Engineer: The surface this nanobody covers is a helical stretch and a neighbouring loop on a DUF4160 domain-containing protein from Alphaproteobacteria.

The target is MAVRALYLLPEMKPMPTVAIVAGVRIIFYWNDHSPPHFHVEFAEHRGQVSLETLELMEGSLPAAKLAAIRLWASSRQKDLLECWNKARNNEHPGMVE

The starting nanobody is QVQLVESGGGLVQAGGSLRLSCAASGRTSSIRAMGWFRQAPGKERESVAAINLILGSTHYADSVKGRFTISRDNSKNTVYLQMNSLKPEDTAVYYCAADPIALSTKPEAYDYWGQGTQVTVSS

How do they meet?

Analyst: In the binder's CDR2, I54 and L55 lie against target Q77, also reaching K78 and L51/L81 respectively. Binder N52 hydrogen-bonds to target Q77 and the E52 backbone, and binder S57 to E52. In CDR3, I101 rests on target R70 and S74, A102 on T53 and L54, and L103 shares a backbone hydrogen bond with E52. CDR1's R32 bonds to the target's S74 backbone.

Numbering is sequential along each chain, not an antibody scheme. All structures and binding outcomes here are computer predictions, not measurements.

Engineer: Would swapping binder R to D at position 32 and I to Y at position 101 change binding?

Analyst: Yes, it is predicted to be far weaker, with no reliable pose. Aspartate cannot copy arginine's hydrogen bond to the target's S74 backbone, and tyrosine may be too bulky beside R70.

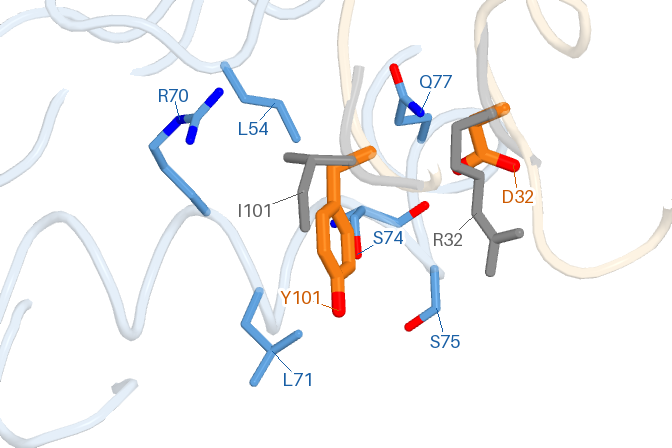
Positions 32 (R to D) and 101 (I to Y) near target R70 and S74, with old side chains gray, new ones orange and target residues blue. Only one of the repeated predictions is pictured each time, with dashes for its possible hydrogen bonds; some don't hold up in repeat predictions, and the text doesn't count them.

Engineer: Suppose we swap R to K at position 32 and P to R at position 100. Is that an upgrade?

Analyst: Yes, a predicted upgrade, though the contacts don't explain it. K32 trades a hydrogen bond to target S74 for glancing contact, and R100 only brushes S74, as proline did. Binder S57 and L103 also lose their hydrogen bonds to target E52. This mutant becomes the best design so far, the base for further swaps.

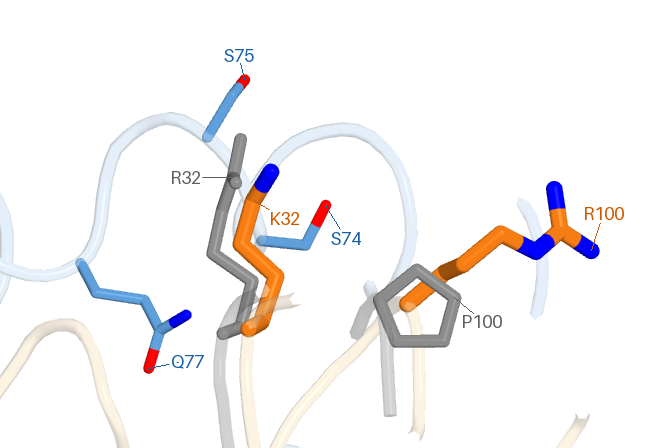
Positions 32 (R to K) and 100 (P to R) near target S74, S75 and Q77.

Engineer: Do A to G at position 102 and T to R at position 105 make it stick better?

Analyst: No, predicted binding is much worse, and the pose becomes uncertain. T105 has no steady contact, but A102 nestles against target T53 and L54. Glycine removes that methyl group and may loosen CDR3.

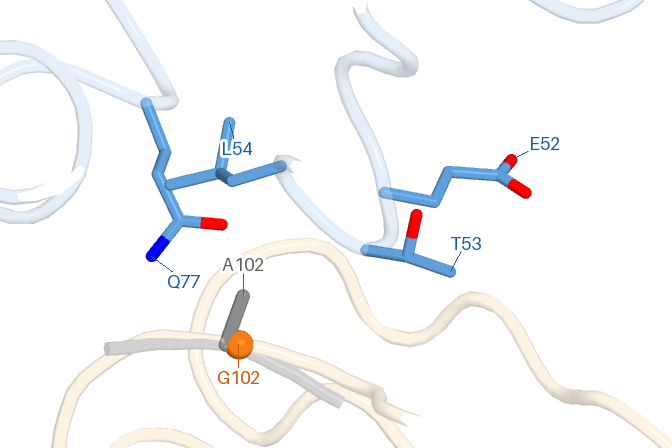
Position 102 (A to G) near target T53 and L54.

Engineer: Would I to S at position 54 and R to L at position 100 bind any differently?

Analyst: Yes, far more weakly in the model, which cannot place this mutant confidently. Serine probably cannot replace isoleucine's nonpolar contact with target Q77 and K78, though losing R100's charge could also matter.

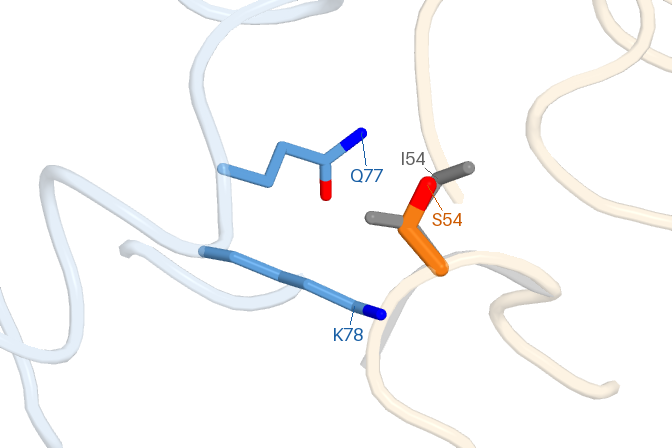
Position 54 (I to S) near target Q77 and K78.

Engineer: Is I to V at position 101 with L to V at position 103 an upgrade?

Analyst: No, a large predicted downgrade, without a dependable pose. I101 now lies against target R70, L71 and S74, with a backbone hydrogen bond to Q77, while L103 leans on E52. Valine stays hydrophobic but may not reach far enough.

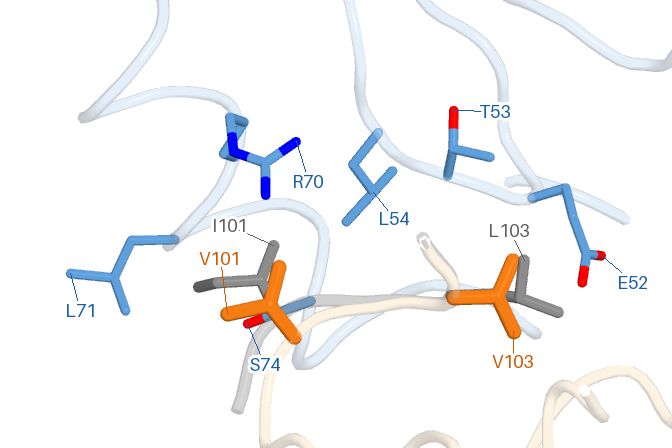
Positions 101 (I to V) and 103 (L to V) near target E52, R70, L71 and S74.

Engineer: Do K to T at position 32 and N to Q at position 52 improve binding?

Analyst: No, computed binding falls sharply, and no clear pose emerges. K32 only skims the target, whereas N52 hydrogen-bonds to target E52 and Q77. Glutamine keeps the amide, but its extra length may not fit.

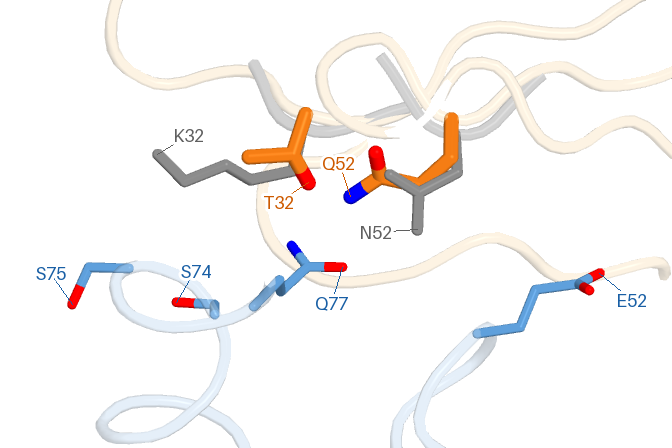
Positions 32 (K to T) and 52 (N to Q) near target E52, S74 and Q77.

Engineer: Would N to L at position 52 and L to S at position 103 make a difference?

Analyst: Yes, expected binding is much weaker, with the placement unresolved. Leucine puts nonpolar bulk into N52's polar surroundings, while serine removes most of the side chain covering target E52. Either could be responsible.

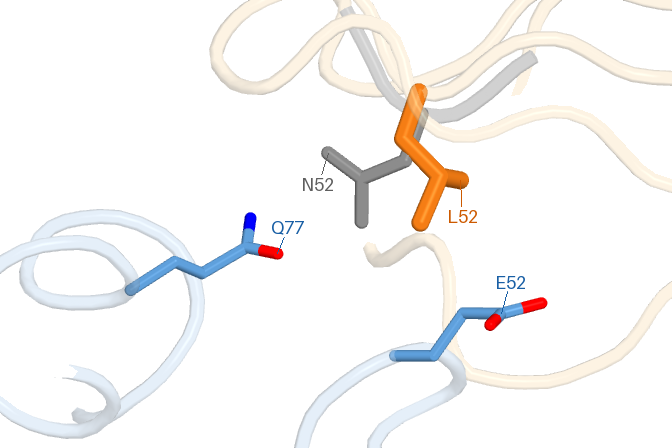
Position 52 (N to L) near target E52 and Q77.

Engineer: Suppose we swap L to G at position 55 and T to R at position 58. An upgrade?

Analyst: No, a steep predicted downgrade, with no trustworthy pose. T58 only grazes target E52, but L55 covers Q77, K78 and L81. Glycine would leave that patch bare.

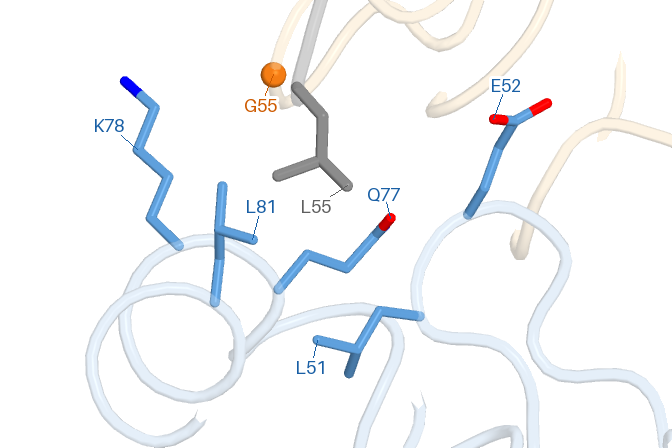
Position 55 (L to G) near target Q77, K78 and L81.

Engineer: Does the binder stick better with S to N at position 57 and L to R at position 103?

Analyst: No, predicted binding is worse. N57 rests against target E52 as serine did, and R103 forms a salt bridge with it. That charge pair may not repay the cost of shedding water and losing leucine's fit.

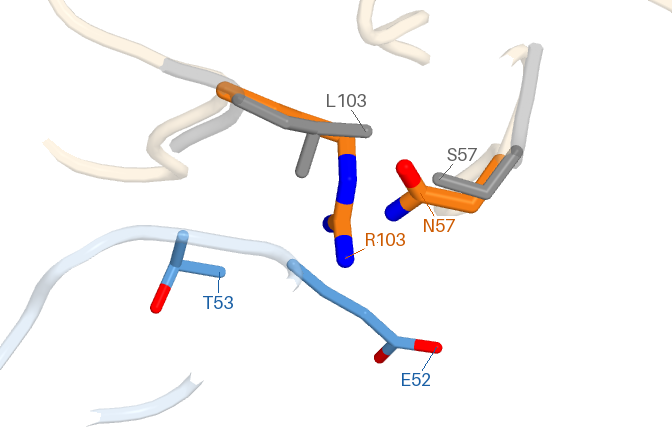
Positions 57 (S to N) and 103 (L to R) near target E52 and T53.

Engineer: Would I to V at position 54 and A to G at position 102 alter binding?

Analyst: Yes, it is modelled as far weaker, with no convincing pose. Each swap removes one carbon from a contact, against target Q77 and K78 or T53 and L54, suggesting little tolerance for gaps.

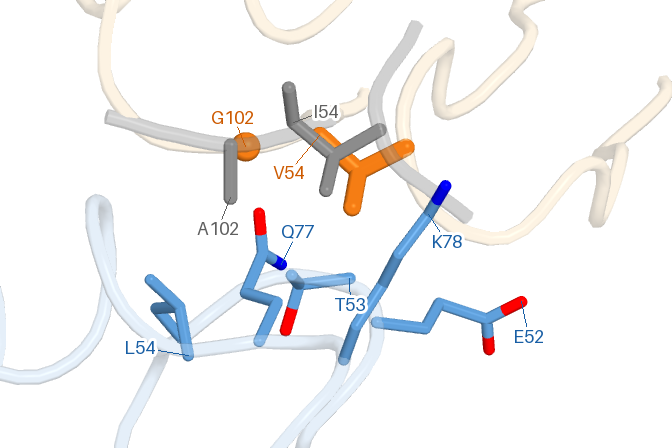
Positions 54 (I to V) and 102 (A to G) near target T53, L54, Q77 and K78.

Engineer: Would S to E at position 57 and R to F at position 100 be an upgrade?

Analyst: No, a major predicted downgrade, leaving the pose in doubt. S57 sits against target E52, so glutamate could bring like charges together. Phenylalanine also removes a positive charge near target S74.

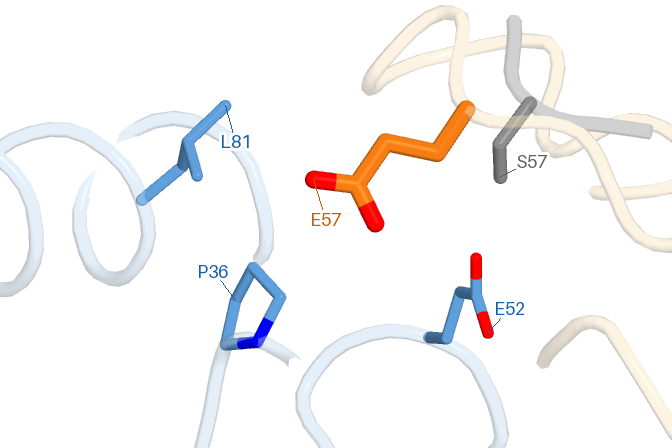
Position 57 (S to E) near target E52.

Engineer: Do L to V at position 55 and S to K at position 57 help it stick?

Analyst: No, predicted binding is much worse, without a settled pose. Lysine complements target E52 in charge but may crowd it, and valine may fall short of leucine's contacts with Q77, K78 and L81.

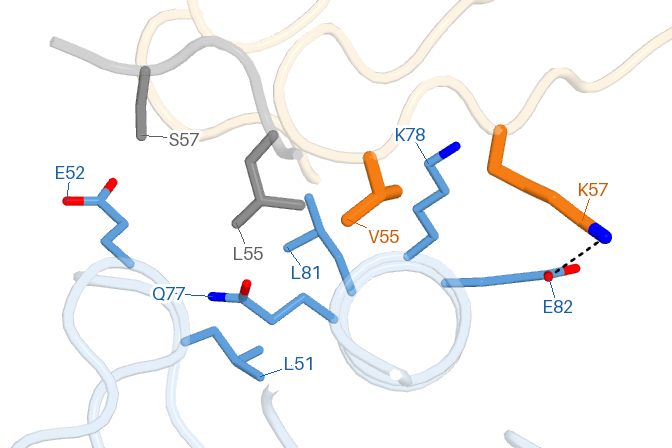
Positions 55 (L to V) and 57 (S to K) near target E52, Q77, K78 and L81.

Engineer: Would H to K at position 59 and D to S at position 99 bind differently?

Analyst: Yes, more strongly in the prediction, making this the best design so far. Position 59 only brushes target E52 before and after, and position 99 has no steady contact. Added net positive charge might suit the acidic target loop, but the contacts offer no explanation.

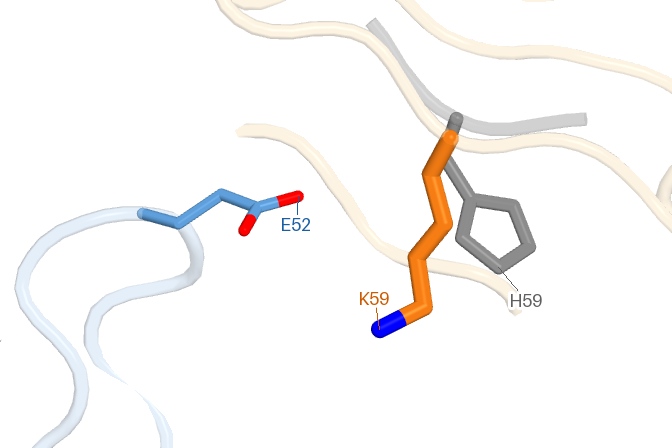
Position 59 (H to K) near target E52.

Engineer: Suppose we swap N to S at position 52 and K to H at position 59. An upgrade?

Analyst: Yes, a predicted upgrade, and now the best design so far. Neither new residue holds a steady contact, so N52's hydrogen bonds are gone. Binder S57 switches from resting on target E52 to hydrogen-bonding with it, binder K106 gains contact with target E55, and binder I54 leaves Q77. The smaller serine may let the loops resettle, though the histidine's return could contribute.

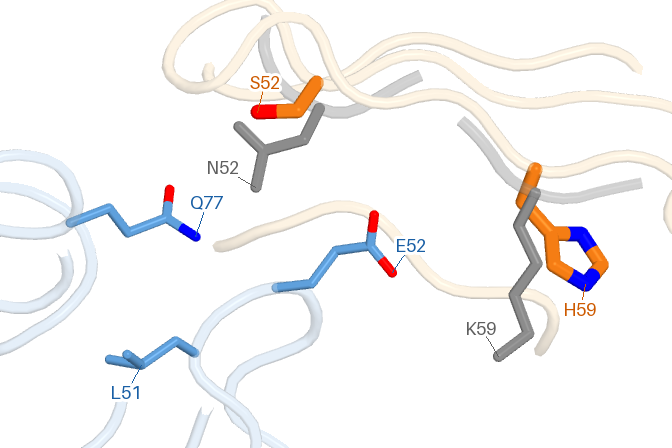
Positions 52 (N to S) and 59 (K to H) near target E52 and Q77.

Engineer: Do K to T at position 32 and R to T at position 100 improve binding?

Analyst: No, predicted binding is worse. Both positions still only skim target S74, but binder K106 loses its contact with target E55. Removing two positive charges may matter indirectly.

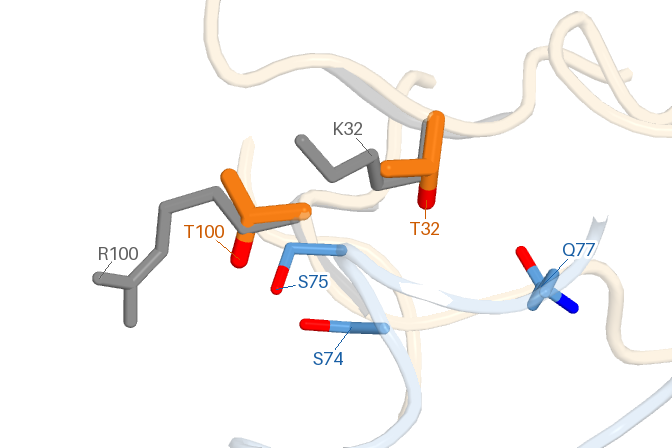
Positions 32 (K to T) and 100 (R to T) near target S74, S75 and Q77.

Engineer: Would I to L at position 54 and I to V at position 101 change anything?

Analyst: Yes, computed binding is far weaker. Position 54 shifts from target K78 to Q77, and V101 keeps R70 but loses L71 and S74. Side-chain shape seems to matter as well as hydrophobicity.

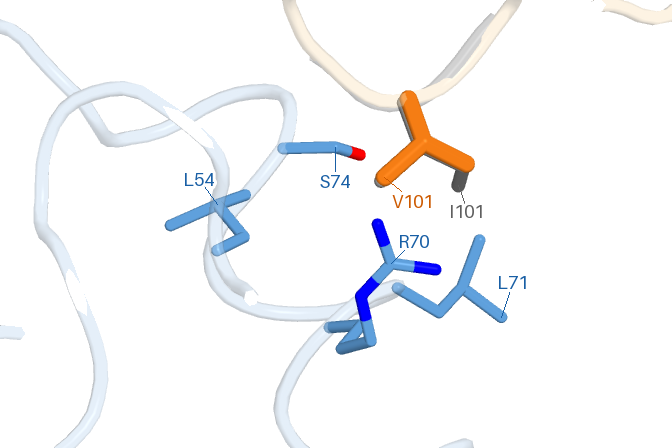
Position 101 (I to V) near target R70, L71 and S74.

Engineer: Is I to T at position 54 with L to G at position 55 an upgrade?

Analyst: No, a large predicted downgrade, with no credible pose. Together the swaps strip much of CDR2's nonpolar cover from target Q77 and K78.

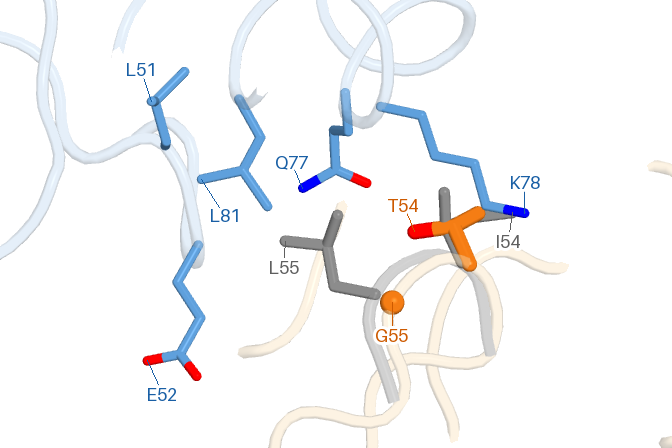
Positions 54 (I to T) and 55 (L to G) near target Q77 and K78.

Engineer: Which design comes out best, and what does this target want?

Analyst: The best carries R to K at position 32, N to S at position 52, D to S at position 99 and P to R at position 100. It is predicted to bind far better than the start, with a confidently modelled interface.

Its sequence is QVQLVESGGGLVQAGGSLRLSCAASGRTSSIKAMGWFRQAPGKERESVAAISLILGSTHYADSVKGRFTISRDNSKNTVYLQMNSLKPEDTAVYYCAASRIALSTKPEAYDYWGQGTQVTVSS

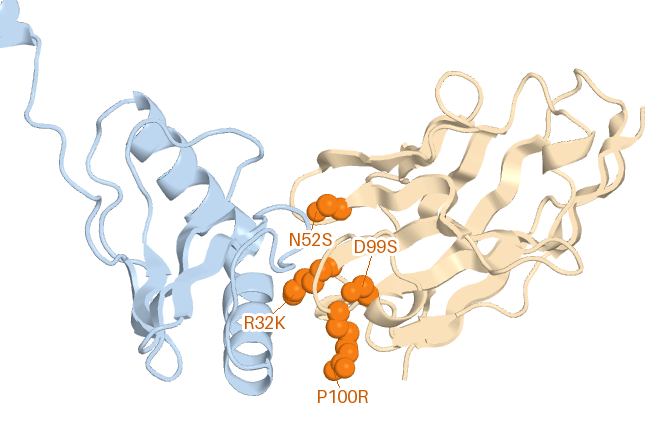
The final complex, target pale blue and binder pale orange, with side chains that differ from the start as orange spheres.

Analyst: Swaps came in pairs, so individual roles are inferences. The predictions favor keeping the binder's nonpolar core: I54 and L55 on the target helix around Q77 and K78, I101 across R70, L71 and S74, and A102 and L103 on the loop from E52 to L54. They favor serine at binder position 57, hydrogen-bonding to target E52, with binder S104 and K106 engaging target E55. At the margins, they lean toward serine at positions 52 and 99 and positive side chains at 32 and 100.

They argue against shrinking or reshaping the core side chains, enlarging position 57, or trading a close fit for a salt bridge to target E52.